Q: How does a nanobody grip a surface where exposed hydrophobic side chains lie between opposite charges and bare loop backbone? That is the problem at this site on a putative Crp/Fnr family transcriptional regulator from Filomicrobium.

The target is: MYFDFDHMERLGARSHSFDAGEKIFLQNEHGNVLYVVRTGRVEVITFGKVLEKVGANGIVGEIAFVDGGPRSAAALASEKTDVMVLDKDAFSAIIREDPDFALHVMRVMAERLRRLNLVGHH

The starting nanobody is: QVQLVESGGGLVQSGDSLRLSCTASGRIDDSYFMGWYRQAPGKRRELVADIFFDGRKFYADSVKGRFTISRDNTKDTVYLQMNSLKPEDTAVYYCNATDITGGTEYWGKGTQVTVSS

Folding the sequences together gives this model.
């Protein structure tokens, strides 16, 4: 999935940068935005384990964004990372012009759900 | 409840070394990230160095090669060895401990480091 990040910004997404080692969000924090990685690498972490490494065009923070609950995992920048930050208004504007973005978010969620089931979390 | 106590700050000359330490007074284990941040007057607090839960160490570009973070065997204490200090390293240095699983973050009260030319 390829994104036009300049177009996202025109539709209300914000740019933000994280240094290597910086925390993007912690598990159980409240957050109402999702992040699209423009460059760099984000590690999704829970229970002291890296669940996923997310590179360019990847998404983090989608679960709390969608369901209104707290963050289900932590997200950490493992290198210098630039992201687009999407609130509900920006997300709505983007999917109105490109519905495939919504399908991409759903696909990411499905893949993560399958990984949690395979890890055998009880 | 975790409390973090920093020590080792002080006034030194350019080129000198200092060693900061931060000790947790409470339960802390391998799942905690520990690290050092600093804040100079009129600036935002910035990450200096941290140790991830898996032992990986990260450093701000401005301190790479001069500063070394380490953690003792009990995991209660983190150190910052600061070599070749510069006036621009002058700041209050804060210890941070983060329970990544529980989402809890603790901060120390800070220790002043002042580097004169």
């Amino acid at each position: 999935m390829y994104f036009d990040f300049d177009h996202m910004e025109r539709l209300g997404a914000r740019s933000h940068s994280f240094d290597a080692g910086e925390k993007i969000f912690l598990q159980n924090e409240h957050g109402n935005v999702l992040y699209v990685v423009r460059t760099g690498r984000v590690e999704v972490i829970t229970f002291g384990k890296v669940l996923e490494k997310v590179g360019a065009n990847g998404i983090v923070g989608e679960i709390a964004f969608v369901d209104g609950g707290p963050r289900s995992a932590a997200a950490l920048a493992s290198e210098k990372t630039d992201v687009m930050v999407l609130d509900k208004d920006a997300f709505s504007a983007i999917i109105r012009e490109d519905p495939d973005f919504a399908l991409h978010v759903m696909r990411v969620m499905a893949e993560r759900l399958r990984r949690l089931n395979l890890v055998g979390h009880h | 409840q975790v409390q973090l106590v920093e020590s080792g700050g002080g006034l030194v000359q350019s080129g000198d070394s200092l060693r900061l330490s931060c000790t947790a007074s409470g339960r802390i284990d391998d799942s905690y990230f520990m690290g050092w941040y600093r804040q100079a007057p009129g600036k935002r607090r910035e990450l200096v160095a941290d140790i991830f839960f898996d032992g990986r160490k990260f450093y701000a570009d401005s301190v790479k090669g001069r500063f070394t973070i380490s953690r003792d065997n009990t995991k209660d204490t983190v150190y910052l060895q600061m070599n070749s200090l510069k006036p621009e390293d002058t700041a209050v240095y804060y210890c941070n401990a983060t329970d990544i699983t529980g989402g809890t973050e603790y901060w120390g009260k800070g220790t002043q480091v002042t580097v004169s030319s």

A: It needs to cover the greasy patch while giving nearby polar groups a partner. Here the patch includes target I45, A74 and L76, flanked by target K23 and E43. Numbering is sequential along each chain, with no antibody scheme, and residues are the binder's unless marked as the target's. Every structure and effect described here comes from computer prediction, not measurement.

Q: What does F33Q+T98Q+T101G do? F33 in CDR1 rests on target K23 and L76. In CDR3, T98 hydrogen-bonds to target K23 and touches target L26, while T101 meets target F47.

A: It underperforms in silico, so the start remains the reference. No reliable pose emerges; losing nonpolar contact in several places may be the cause.

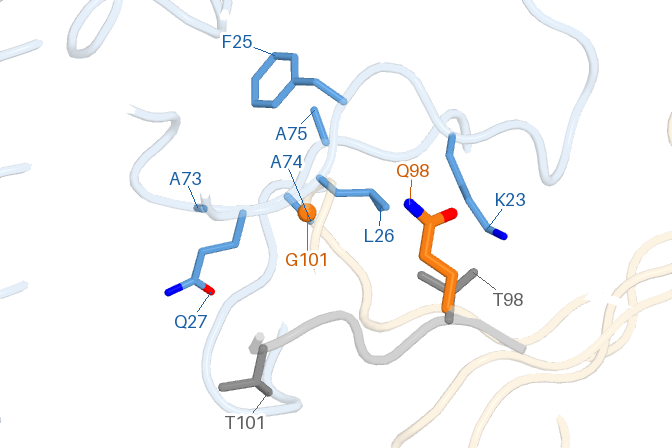
T101G and T98Q overlaid on the earlier pose near target K23, L26 and Q27, with old side chains gray, new ones orange and target residues blue. Dashes in these pictures mark polar contacts in a single prediction; the text goes by what most predictions agree on, which may be fewer bonds.

Q: And F58Q+T98H? F58 in CDR2 covers target A20, G21 and S78, and T98 sits against target K23 and L26.

A: Computed binding goes down sharply, and the pose is uncertain. Glutamine may cover that small-residue surface poorly, or histidine may crowd the lysine.

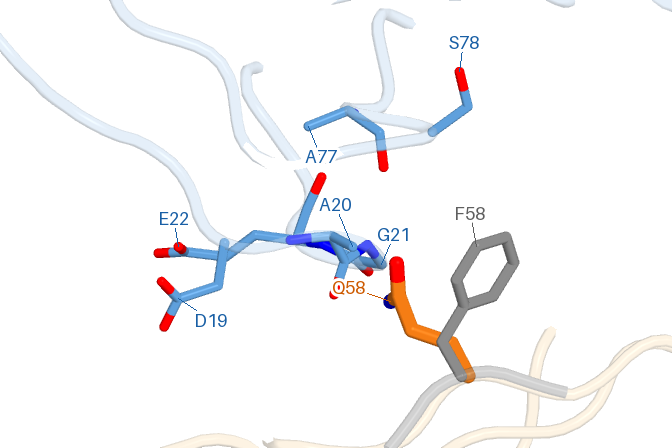
F58Q overlaid on the earlier pose beside target A20, G21 and S78.

Q: What about T98A+T104K? T98 has its hydrogen bond to target K23, and T104 has no lasting contact.

A: Predicted affinity increases, and this becomes the reference. A98 still touches target K23 and L26, K104 grazes target L26, and D50 now meets target G21. The threonine's hydrogen bond seems dispensable, though either swap could supply the gain.

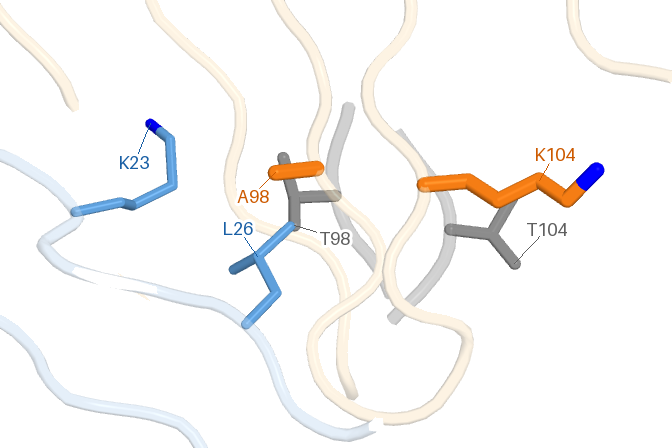
T98A and T104K with target K23 and L26.

Q: How does F52L+G102A fare? F52 lies on target G21 and L76, and G102 skims target Q27 and N28.

A: The pair is computed to be favorable and carries forward. L52 keeps only target L76, and A102 stays peripheral. Leucine may fit more easily, or alanine may steady the loop; the contacts don't say.

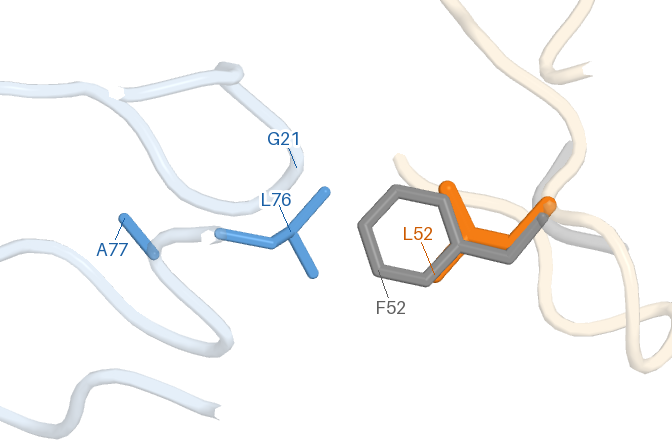
F52L near target G21, L76 and A77.

Q: Take D50H+T101K+K104M. D50 touches target G21, T101's backbone hydrogen-bonds to target N28, and K104 brushes target L26.

A: It underperforms the reference in silico. Yet H50 hydrogen-bonds to target K23 and the target G21 backbone, and K101 keeps its backbone bond while reaching target F47. M104 stays marginal. These contacts don't explain the loss, though removing a negative charge near the target lysine might.

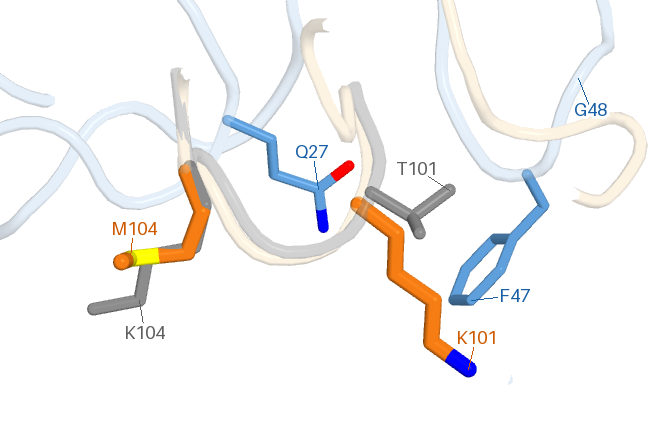
T101K and K104M near target Q27, F47 and G48.

Q: What of F33Y+R56K? F33 contacts target K23 and L76, and R56 forms a salt bridge with target E43.

A: Predicted affinity decreases steeply, with no dependable pose. Lysine keeps the charge but lacks arginine's reach and forked hydrogen bonding, which may matter. The added hydroxyl could also contribute.

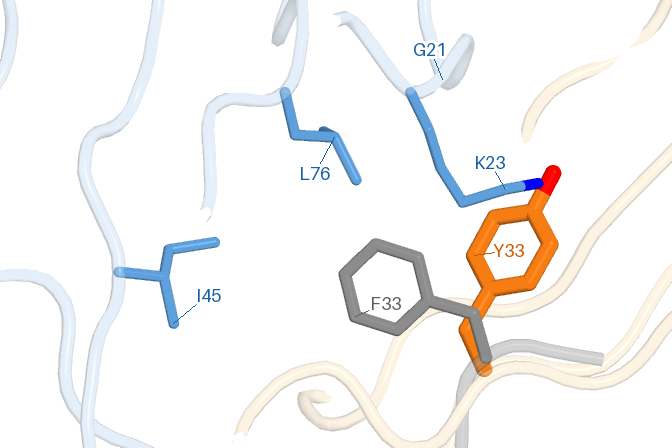
F33Y among target G21, K23, I45 and L76.

Q: And S31D+F33L+K57S? Of these, only F33 makes steady contact, with target K23 and L76.

A: Computed binding holds level, so the reference stays. L33 retains target K23, D31 skims target F47 and G48, and S57 makes no stable contact. Position 33 apparently needs no ring.

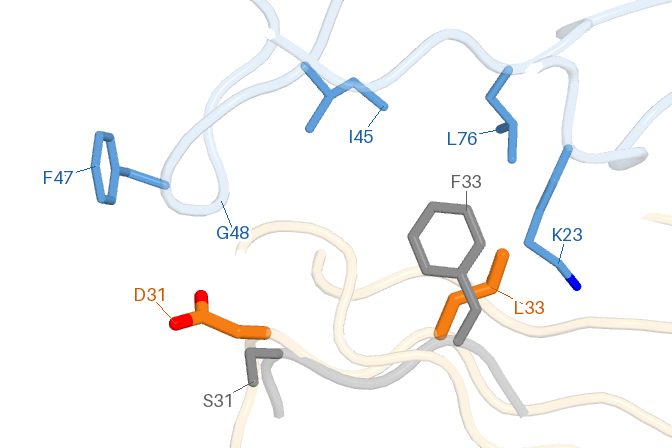
F33L and S31D near target K23, F47, G48 and L76.

Q: What happens with D50G+R56D? D50 lies against target G21, and R56 pairs with target E43.

A: This is computed to be unfavorable. D56 puts a negative charge beside target E43, probably turning attraction into repulsion. G50 loses its contact, and L52 leaves target L76.

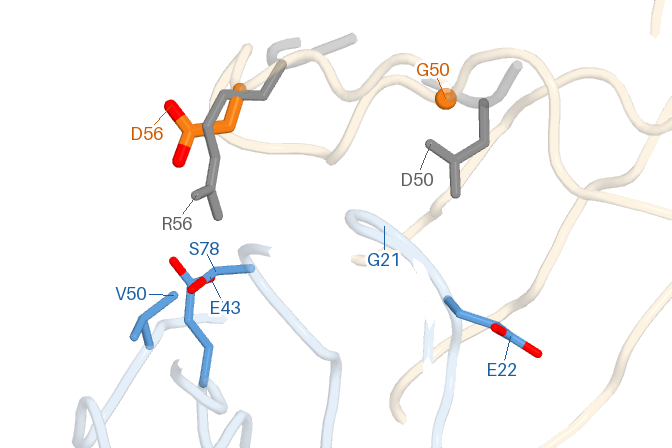
R56D and D50G near target G21 and E43.

Q: Consider F33L+L52H+F53Y. F33 touches target K23 and L76, L52 shares that leucine, and F53 covers target I45 and G48.

A: Predicted affinity is essentially unchanged, and the swaps aren't kept. L33 holds both contacts, H52 hydrogen-bonds to the target G21 backbone, and Y53 to target E43. The new bonds may only repay the cost of taking polar groups out of water.

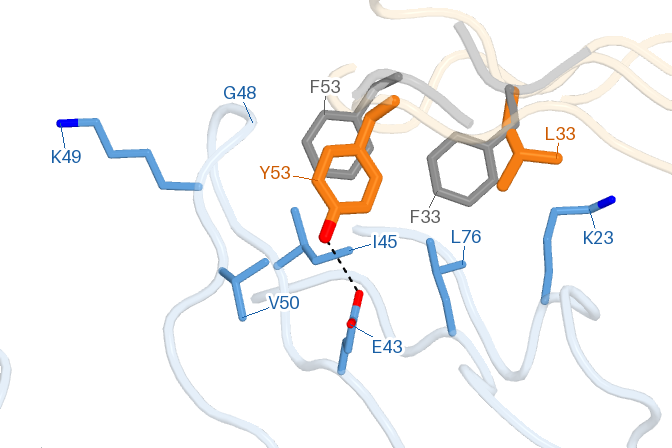
F53Y and F33L near target K23, E43, I45 and L76.

Q: How about A98S+I100L+G103H? A98 meets target K23 and L26, I100 meets target L26, and G103 bonds backbone to backbone with target Q27.

A: It underperforms badly in silico and cannot be placed with confidence. CDR3 may need glycine's flexibility to make that backbone bond, but the three swaps aren't separated.

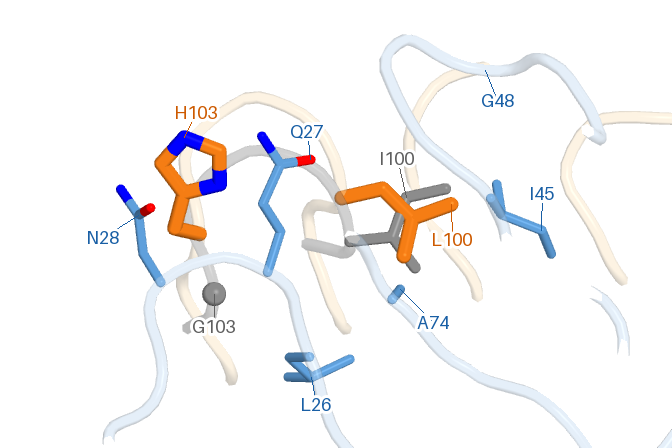
I100L and G103H near target L26, Q27, I45 and A74.

Q: And D50S+L52F+R56Y? The old residues engage target G21, L76 and E43, respectively.

A: Computed binding goes down a long way, without a trustworthy pose. F52 is tolerated in the starting design, so suspicion falls more on the lost salt bridge or aspartate.

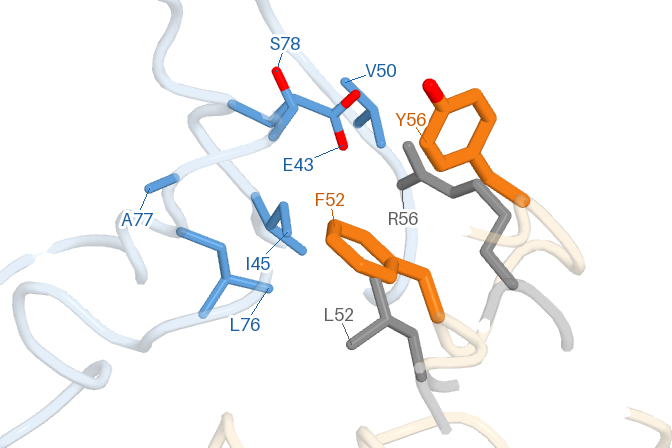
L52F and R56Y near target E43, V50 and L76.

Q: What does D50S+F58H+A98K give? D50 touches target G21, F58 spans target A20, G21 and S78, and A98 adjoins target K23 and L26.

A: The set is computed to be strongly unfavorable. H58 loses target S78, S50 hardly reaches target G21, and F33 and framework Y37 let go of target K23. K98 sits against that lysine, so repulsion plausibly adds to the weaker packing.

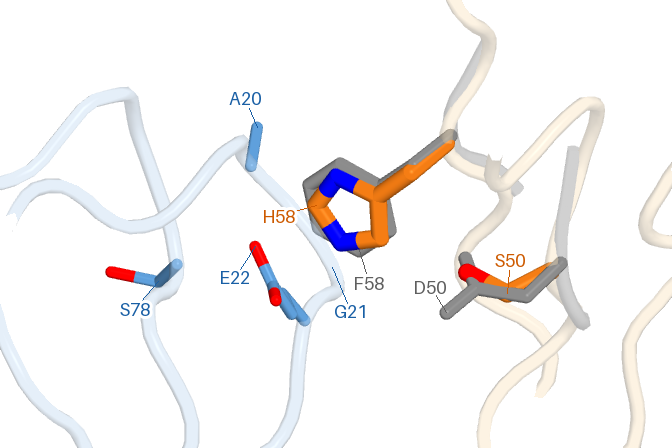
F58H and D50S beside target A20, G21 and S78.

Q: What about F53Y+D99L+T101M? F53 lies over target I45 and G48, D99 grazes target L26, and T101 bonds through its backbone to target N28.

A: Predicted affinity decreases. Y53 gives up target I45 and hydrogen-bonds to the target G48 backbone. L99 stays marginal, while M101 keeps the backbone bond and adds target Q27 and F47. The contacts offer no clear cause.

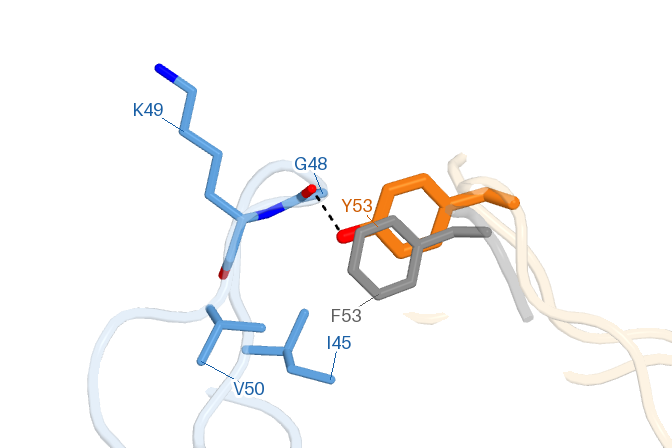
F53Y near target I45, G48 and V50.

Q: And F53I+F58V? F53 rests on target I45 and G48, and F58 on target A20, G21 and S78.

A: In silico it underperforms by a wide margin, leaving the pose unresolved. Short, branched side chains probably cannot replace the broad cover of the rings, particularly at 58.

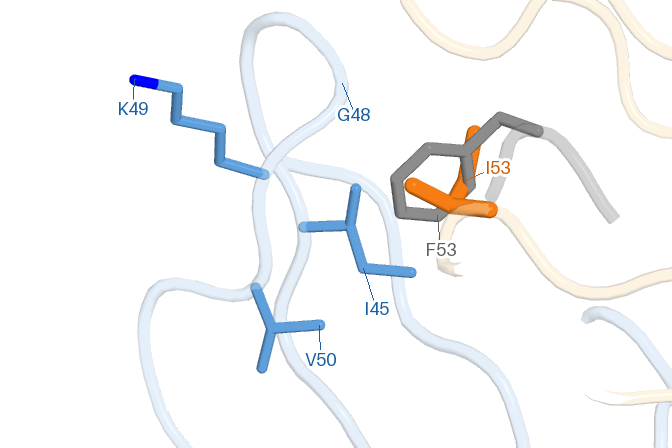
F53I near target I45, G48 and K49.

Q: How does D50L+I100N+A102Q do? D50 meets target G21, I100 leans on target L26, and A102 skims target Q27 and N28.

A: Computed binding goes down heavily. L50 and Q102 keep similar contacts, but N100 only brushes its neighbors, including target L26, I45 and A74, and L52 loses target L76. An amide probably suits that nonpolar patch poorly.

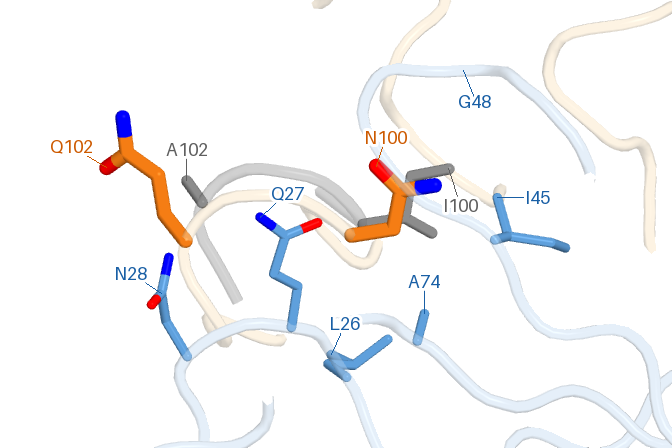
I100N and A102Q near target L26, Q27, I45 and A74.

Q: Take F53W+F58Q+G103S. F53 covers target I45 and G48, F58 covers target A20, G21 and S78, and G103 pairs with the target Q27 backbone.

A: Predicted affinity decreases greatly, and no convincing pose forms. Swaps at 58 and 103 also appear in earlier steep losses, so tryptophan cannot be judged alone.

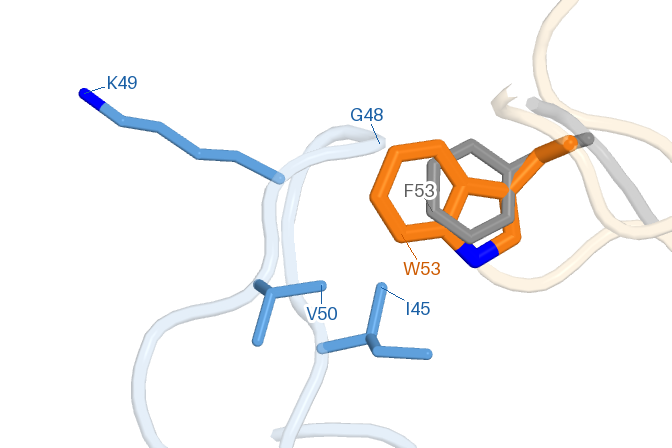
F53W beside target I45, G48 and V50.

Q: What of D30I+F33L+I100L? D30 has no steady partner, F33 touches target K23 and L76, and I100 touches target L26.

A: It outperforms the reference in silico and replaces it. L100 settles on target I45 and A74, and T101 gains a hydrogen bond to the target F47 backbone. L33 keeps target K23, while I30 has no stable contact. Leucine may seat CDR3 better, though nothing isolates it.

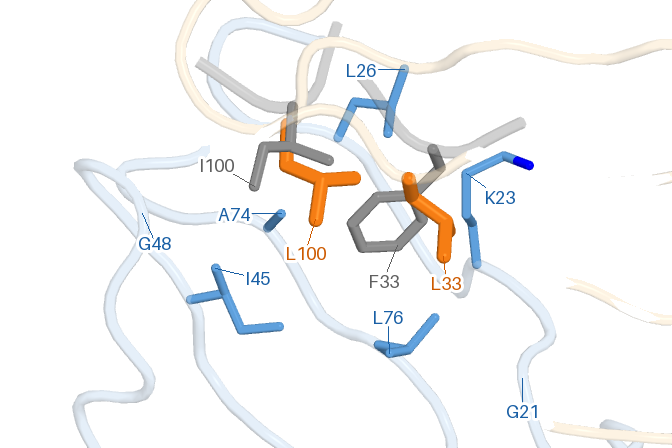
I100L and F33L among target K23, L26, I45, A74 and L76.

Q: And R56K+G103P? R56 bridges to target E43, and G103 now lightly touches target L26 and Q27.

A: Computed binding goes down markedly. K56 loses the bridge and lies on target V50, near the like charge of target K53. P103 only grazes target L26, and L52 and F53 slip off target L76, I45 and G48. Arginine seems to supply geometry as well as charge, though proline may also distort CDR3.

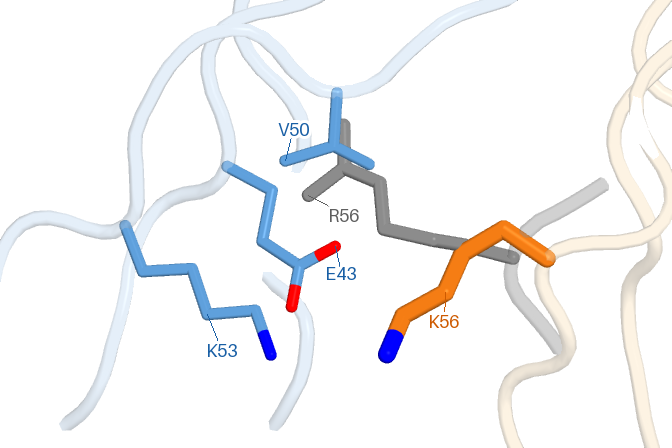
R56K near target E43, V50 and K53, with the old binder overlaid on the new pose.

Q: What about S31N+F53Y+D99N? S31 skims target G48, F53 contacts target I45, G48 and K49, and D99 has no steady partner.

A: The combination is computed to be favorable and becomes the reference. Y53 has no stable contact, N31 and N99 merely graze the target, and F58 gains target L76. That explains little, especially since F53Y also appears in neutral and unfavorable designs.

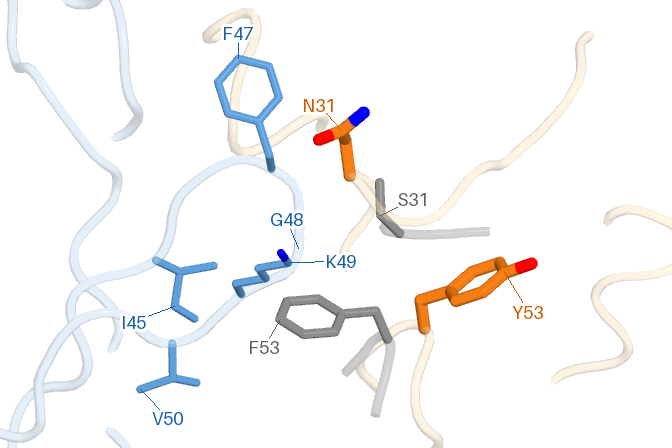
F53Y and S31N near target I45, F47, G48 and K49.

Q: Which design is best overall?

A: That one, which far outperforms the start in silico and has a confidently predicted interface. It carries D30I+S31N+F33L+F52L+F53Y+T98A+D99N+I100L+G102A+T104K.

Its sequence is: QVQLVESGGGLVQSGDSLRLSCTASGRIDINYLMGWYRQAPGKRRELVADILYDGRKFYADSVKGRFTISRDNTKDTVYLQMNSLKPEDTAVYYCNAANLTAGKEYWGKGTQVTVSS

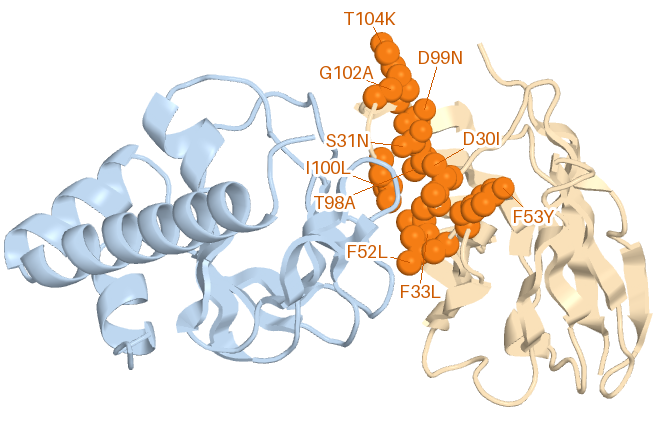
The whole final complex, with the target pale blue, the binder pale orange and side chains that differ from the start as orange spheres.

Q: What does this target want from a binder?

A: The predictions favor arginine at 56 against target E43 and phenylalanine at 58 over target A20, G21 and S78. Around target K23, they favor polar partners in Y37, N96 and E105, none of them varied here, with L33 and a small, nonpolar A98 alongside. Leucines suit 52, on target L76, and 100, on target I45 and A74. T101 and G103 tie CDR3 to target N28 and Q27 through backbone hydrogen bonds.

Every design replacing D50, R56, F58, T101 or G103 underperforms in silico, although the swaps always come in groups, so individual blame is inferred. The predictions argue against like charges beside target K23 or E43, bulky or polar replacements for A98, an amide at 100, and giving up the ring at 58.